A proline, flanked by a cysteine and an isoleucine where a loop ran into a helix, was the landmark of this binding site. The target was a SirA family protein from Rhodobacterales, and the binder was a helical minibinder of 70 residues. Every structure and binding effect described here was predicted by a model, and none was measured in an experiment.

Target sequence: MNFDDHLNATGALCPIPVLKAQKRLKKLKSGDILNILADDPAAVIDFPHFCSEQGHTLIKIEDHKDCKSFFIRKT

Starting binder: SSEEKELKKQAKETLEILKELVKESENIEEAKKELKKTFKIKSKKHSGEIRKKFFKYILKEFEEYLKSLQ

The predicted pose of the binder on its target:
Amino acid sequence: MNFDDHLNATGALCPIPVLKAQKRLKKLKSGDILNILADDPAAVIDFPHFCSEQGHTLIKIEDHKDCKSFFIRKT
Amino acid sequence: SSEEKELKKQAKETLEILKELVKESENIEEAKKELKKTFKIKSKKHSGEIRKKFFKYILKEFEEYLKSLQ
């Protein structure tokens, strides 16, 4: 899947992946897509909540062997 | 232990990210409220005893930082 920026947040405990995503998204333009990797199991709960509260769109979650990839479009 | 050392490292990193997000915000008061709310909710849901201690520490230090911006 296409994206405009990539952030590897594996090894980081929640809420760190969401906070890093929030910081990176501030530097992106409306409509840009951030791809972020996270392996903390709580990320599947945290990212949908984060996107809903901030007004971003969680486009897709891809499952990988040891982590998940989140695709977030900045509104 | 190595787990405690990693948690301390991540606690410091988390605090620095929180400070940066507040400094870069166009509306500091709204950013303060949103970050406190988000952080408080997440620390409640995912805490073992060691994680609880580190999240509580971060929240305390972050709230003191926010006061210093008054």

That proline, the target's P15, initially lay against binder F39 and K42 from helix 2 and F55 from helix 3. On binder helix 1, Q10 hydrogen-bonded to the backbone of target G11 and L13, while I17 and L18 covered target L19. Salt bridges reached the target's K20, K23, D40 and D46. Each mutant was compared with the baseline, meaning the best design up to that point.

The first mutant combined T14A in helix 1 with H46K in the loop after helix 2, and it was a better predicted binder. The threonine had only grazed target I16 and L19, whereas the smaller, nonpolar alanine settled against I16. The lysine gave up the histidine's contact with target A42 and found no steady partner. A closer fit at position 14 was a plausible cause, though the mutations were not separated. Both entered the baseline.

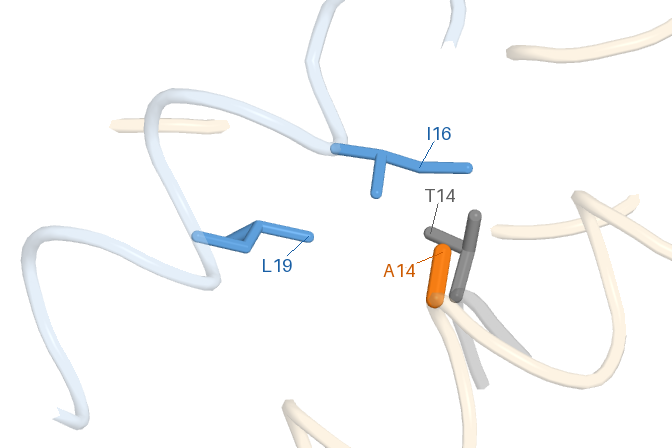
T14A beside target I16 and L19, with the old side chain in gray, the new one in orange and target residues in blue. Dashes in these pictures mark polar contacts in a single prediction; a bond that most other predictions lack is treated as absent in the text.

L35A, in helix 2, made neither a better nor a poorer predicted binder. The leucine had just brushed target Q22, and the alanine made no lasting contact, suggesting that bulk here added little. The baseline kept L35.

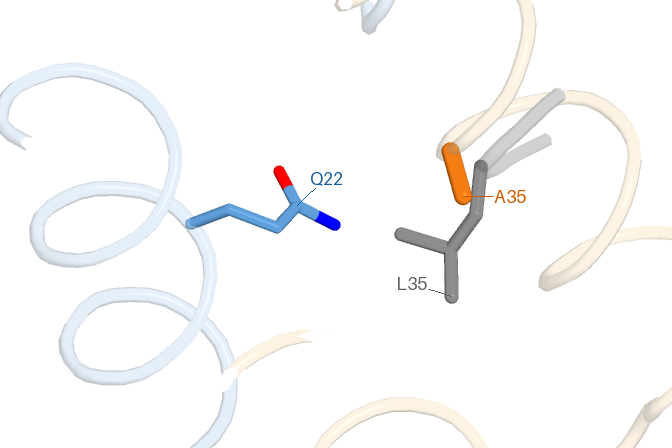
L35A near target Q22.

K42L, further along helix 2, gave a better predicted binder. The lysine had rested on target P15 and formed a salt bridge with D46. Leucine lost the bridge but still touched both residues, and it also reached target C14 and V18. Covering this largely nonpolar patch was apparently worth more than the charge pair, perhaps because a lysine is costly to strip of water. L42 was carried forward.

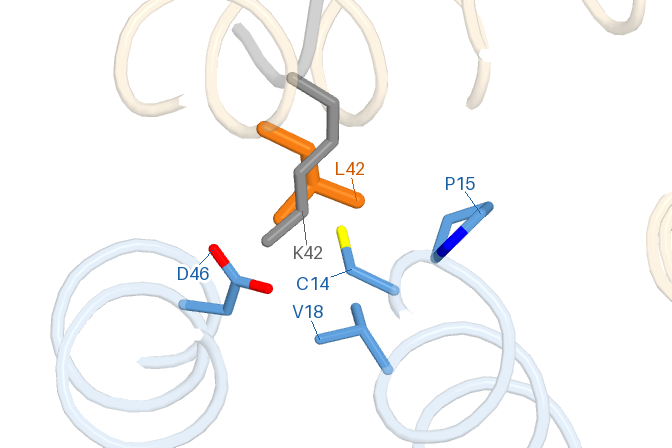
K42L among target C14, P15, V18 and D46.

A better predicted binder came from pairing L7M and L21M in helix 1. M7 packed against target L13, which the leucine had scarcely reached, while position 21 exchanged target K26 for Q22 and stayed on K23. Methionine is longer and more flexible than leucine, which may have helped it follow the surface, although neither mutation could be credited alone. Both joined the baseline.

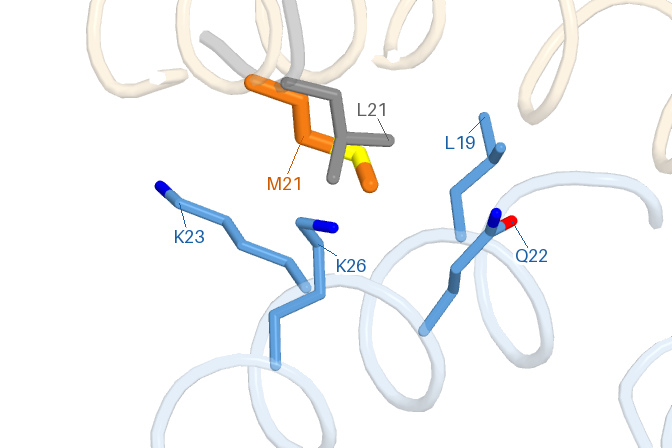
L21M with target L19, Q22, K23 and K26.

The mutant carrying M7F and E34I was a poorer predicted binder. Phenylalanine lay on target L13 as methionine had. In helix 2, however, E34 had formed a salt bridge with target K26 and leaned on Q54, and isoleucine only skimmed Q22 and Q54. Removing an acid from these polar surroundings seemed the likelier cost, and neither mutation was kept.

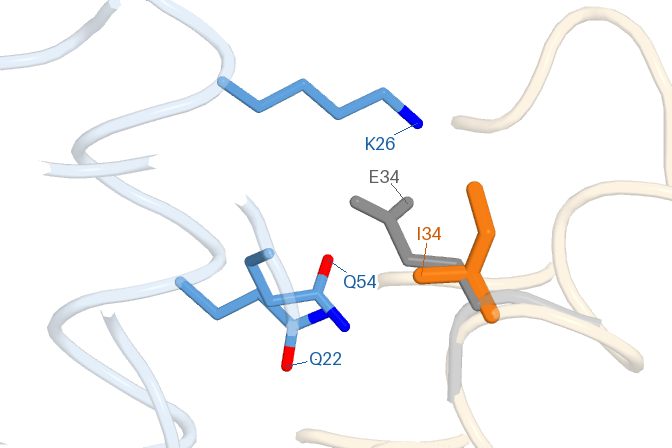
E34I facing target Q22, K26 and Q54.

With A14L, the design became a far poorer predicted binder. Leucine retained the alanine's contacts with target P15 and I16 and added L19, but binder E13, I17 and I41 lost their packing against target I16, L19 and H49, respectively. The larger side chain probably acted as a wedge, gaining contact for itself while holding other residues away. A14 stayed.

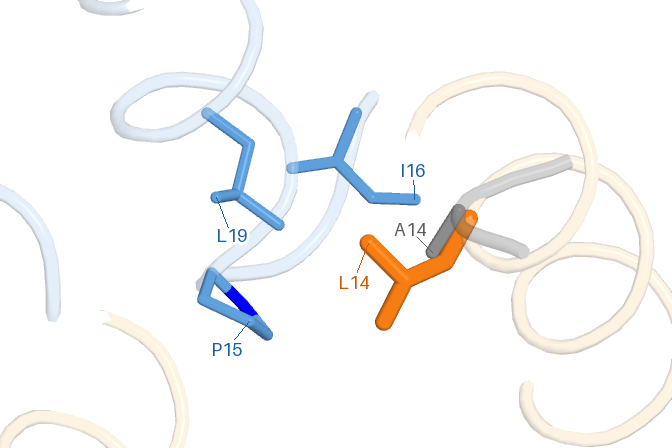
A14L against target P15, I16 and L19.

A14G together with L35M also produced a far poorer predicted binder and was discarded. M35 gained a firmer contact with target Q22, but glycine left P15 and hardly touched I16 and L19. Binder M7 came off target L13, and binder Q10 and E13 came off I16. Glycine lacks alanine's methyl group and tends to destabilize helices, so it may have loosened this stretch, though a share for L35M could not be excluded.

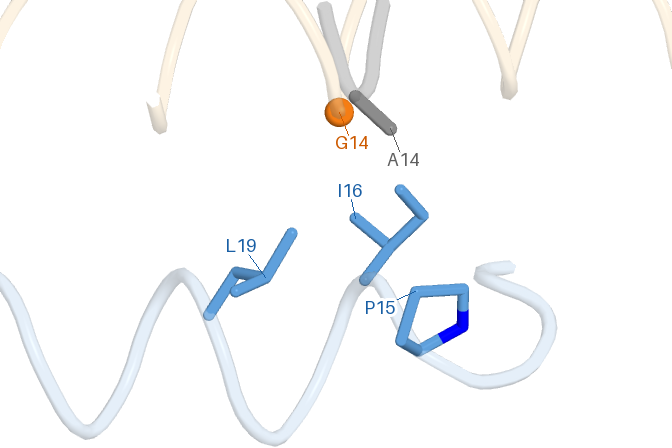
A14G against target P15, I16 and L19.

In helix 3, F55M yielded a better predicted binder and was adopted. Both side chains lay on target C14 and P15, so the contacts did not explain the gain. A flexible chain may simply have fitted there more easily than a rigid ring.

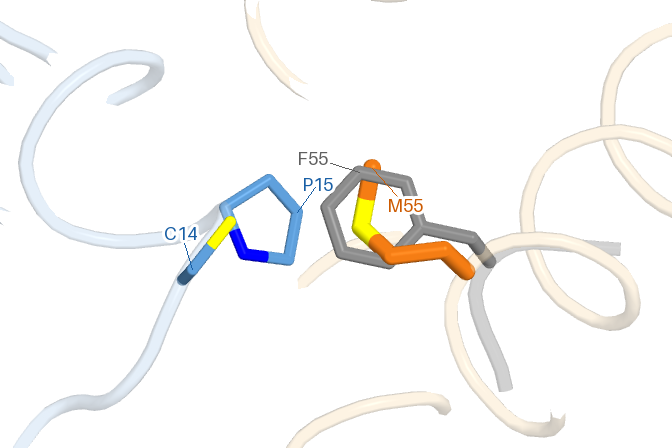
F55M beside target C14 and P15.

Combining E6D in helix 1 with K37G in helix 2 made a poorer predicted binder. The shorter acid lost a faint contact with target G11, while position 37 remained at the fringe of target E53. Such small contact changes explained little, and a glycine within the helix may have mattered more. The baseline was unchanged.

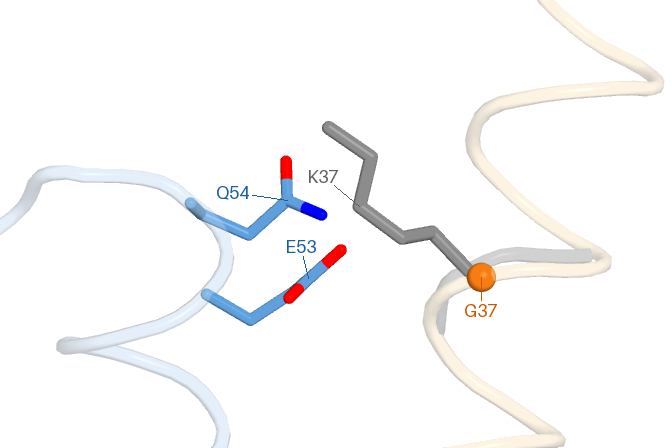
K37G near target E53 and Q54.

The T38I mutant, altered in helix 2, was a better predicted binder. Isoleucine gave up the threonine's hydrogen bond to target Q22 but still packed against that residue. Nearby, binder K45 took over from binder K46 in a salt bridge with target D46 and also met target A42. The gain may have reflected this rearrangement, or a nonpolar side chain being easier to bury than a hydroxyl. I38 was retained.

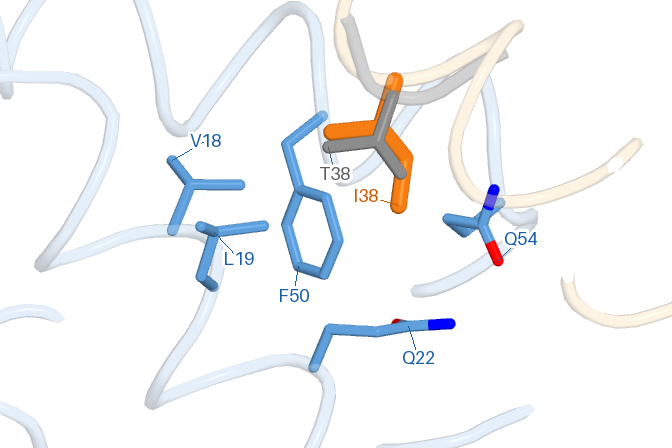
T38I among target V18, L19, Q22, F50 and Q54.

L18I, in helix 1, resulted in a far poorer predicted binder. Both isomers touched target L19, so the local contact did not account for the drop. Farther off, binder K45 lost its packing on target A42, I45 and D46. Isoleucine branches closer to the backbone and may have changed how the helices sat together. The baseline kept L18.

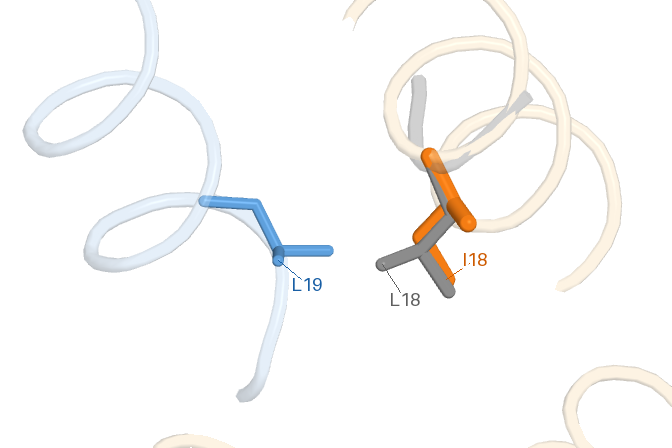
L18I next to target L19.

A mutant with A14L, E20D, I38Y and L42I was a far poorer predicted binder. The binder shifted on the target: Y38 lay on target P15 and I16 instead of Q22, and I42 left the patch around P15 for a glancing contact with L13. Binder D20 preserved the salt bridge to target K23, and L14 held I16 but not P15. A14L had already been harmful alone, so the cost of the others was uncertain. None was kept.

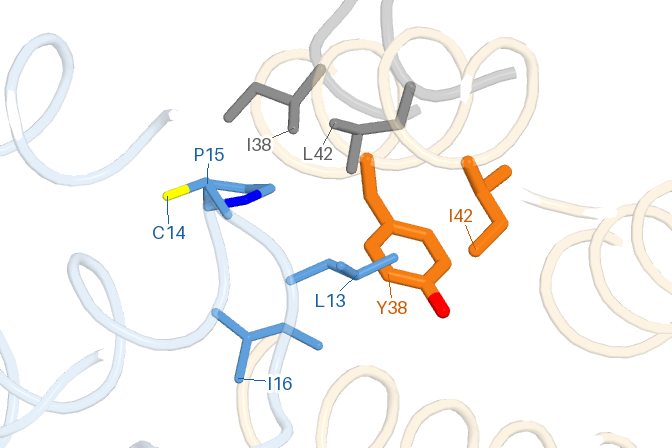
I38Y and L42I with target L13, C14, P15 and I16, the old binder overlaid on the new pose.

K45L, at the end of helix 2, gave a poorer predicted binder. The lysine had lain along target A42, I45 and D46 and paired with the charge of D46. Leucine turned to target P15 and V18, still touching D46 but unable to form the bridge. The new nonpolar contacts apparently did not repay that loss, and K45 remained in the baseline.

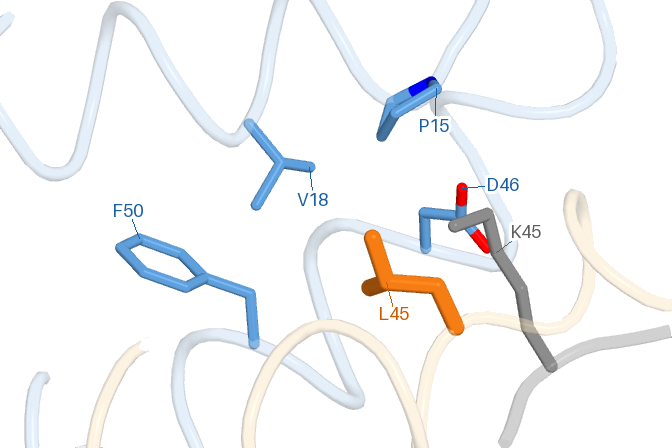
K45L with target P15, V18, D46 and F50, the old binder overlaid on the new pose.

Together, E20R, I41H, L42R and M55N made a far poorer predicted binder and were set aside. The mutant could not be placed reliably on the target, so its contacts were unknown. In the baseline, binder E20 had paired with target K23, I41 had touched target H49 and E53, and L42 and M55 had covered target C14 and P15. Reversing a charge while making nonpolar positions polar probably removed several supports at once.

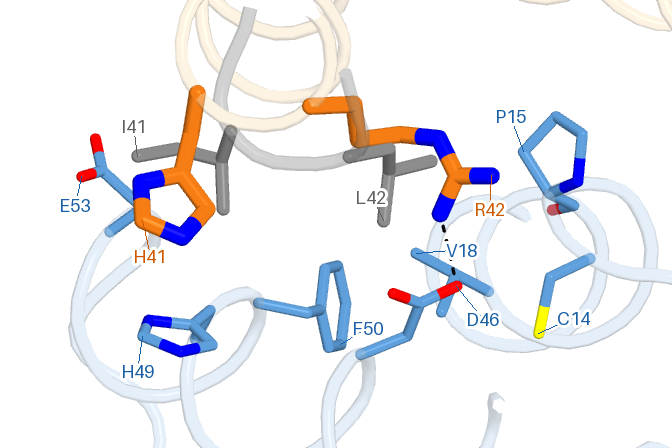
L42R and I41H with target C14, P15, V18, D46, H49, F50 and E53.

A poorer predicted binder followed from L35Q, which was not kept. Leucine had lightly touched target L19, and glutamine made equally faint contacts with L19, Q22 and K26. Elsewhere, binder E24 lost its salt bridge to target K23, and binder F39 and L42 slipped off target P15 and C14, respectively. Since alanine had been tolerated here, the trouble was perhaps a polar group disturbing the binder's own packing.

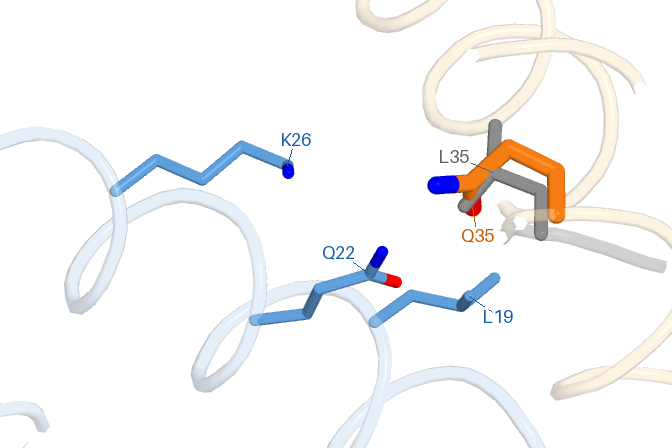
L35Q near target L19, Q22 and K26.

K45E left the design a poorer predicted binder. Glutamate stayed on target I45 and reached H49, but lost A42 and the salt bridge with D46, which likely repelled it. Binder K46 picked up that bridge, evidently without making up the difference. The baseline stood.

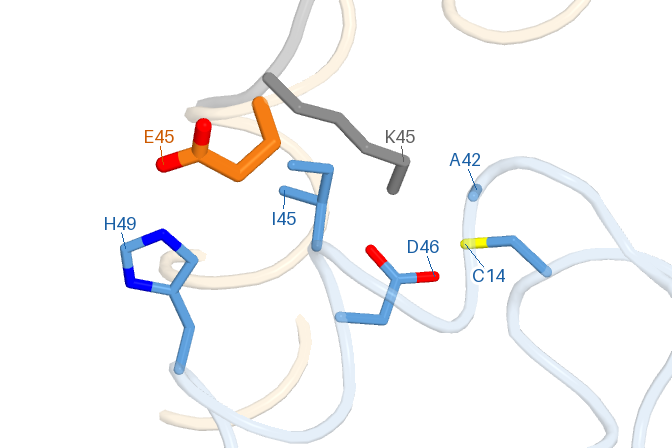
K45E with target C14, A42, I45, D46 and H49.

The combination of A31E, F39L, K45L and K46Q was a better predicted binder. In helix 2, E31 formed a salt bridge with target K26 where alanine had had no steady partner, and L39 took the phenylalanine's place on target P15. L45 lost the bridge to target D46 and lay on target I45 and H49. In the loop, Q46 replaced an unengaged lysine, touching target C14 and hydrogen-bonding to D46.

All four mutations were carried forward, although K45L alone had been unfavorable. Here the leucine sat differently and Q46 supplied a polar partner for target D46, which may have made it acceptable. No single mutation could be given the credit.

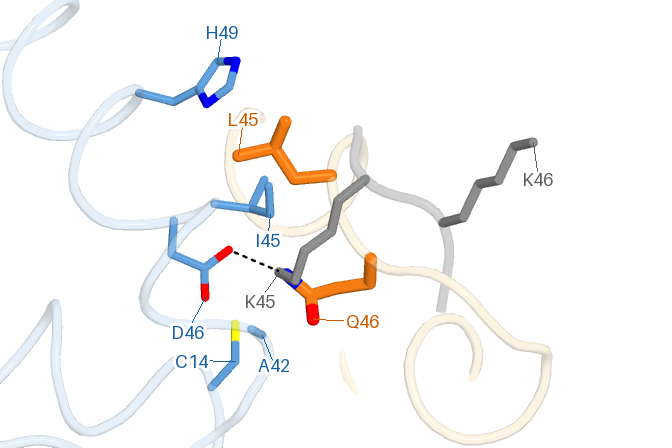
K45L and K46Q with target C14, A42, I45, D46 and H49.

I41A, in helix 2, gave about as good a predicted binder as the baseline. Isoleucine had rested on target E53, and alanine made no steady contact. A nonpolar side chain against an acid had presumably contributed little. I41 was left in place.

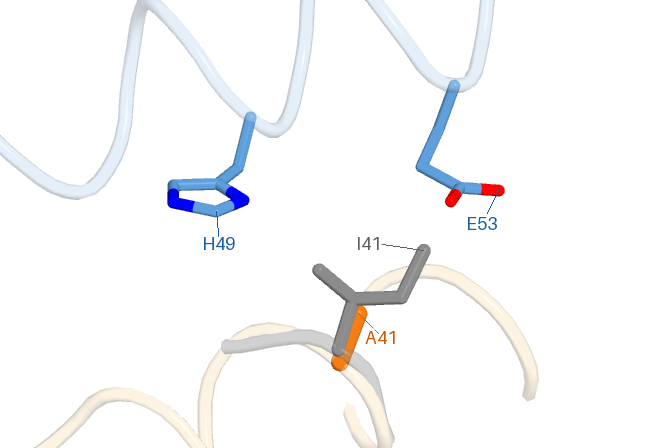
I41A near target H49 and E53.

The best design overall therefore carried L7M, T14A, L21M, A31E, T38I, F39L, K42L, K45L, H46Q and F55M. It was a far better predicted binder than the starting design, and its interface was modelled with confidence.

Final binder: SSEEKEMKKQAKEALEILKEMVKESENIEEEKKELKKILKILSKLQSGEIRKKFMKYILKEFEEYLKSLQ

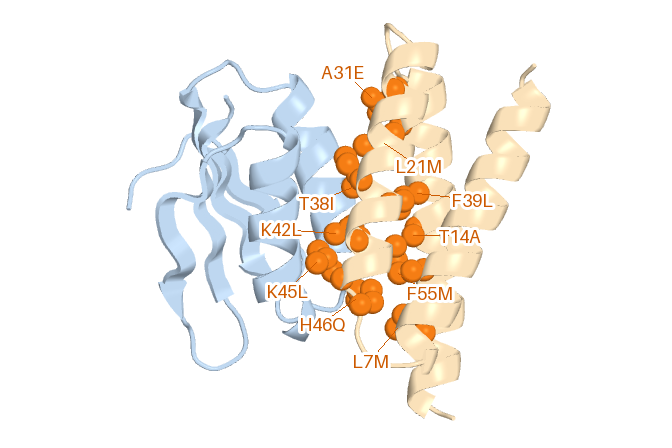
The whole final complex, with the target in pale blue, the binder in pale orange and side chains that differ from the start as orange spheres.

Taken together, the predictions favored close nonpolar cover around the target's C14, P15, I16 and V18, supplied by binder A14, L39, L42, M55 and I58. Single mutations supported leucine at 42, methionine at 55 and isoleucine at 38, which finished against target Q22 and F50. Along helix 1, the favored design had M7 on target L13, Q10 bonded to the target's loop backbone, and I17 and L18 over target L19. Shape mattered here, with a small alanine preferred at 14 and leucine preferred to its isomer at 18.

Around that center, the predictions favored complementary polar groups: binder acids at 20 and 24 for target K23 and at 31 and 34 for target K26, and binder K37 and R51 for target E53 and D40. Target D46 was served by a lysine at 45 or, alongside other changes, a glutamine at 46. Binder positions 35 and 41 tolerated alanine. The predictions argued against bulk at 14, isoleucine at 18, glutamine at 35 and an acid at 45, and, less certainly because the mutations came in groups, against glycine within the helices and polar replacements for L42 and M55 over the proline.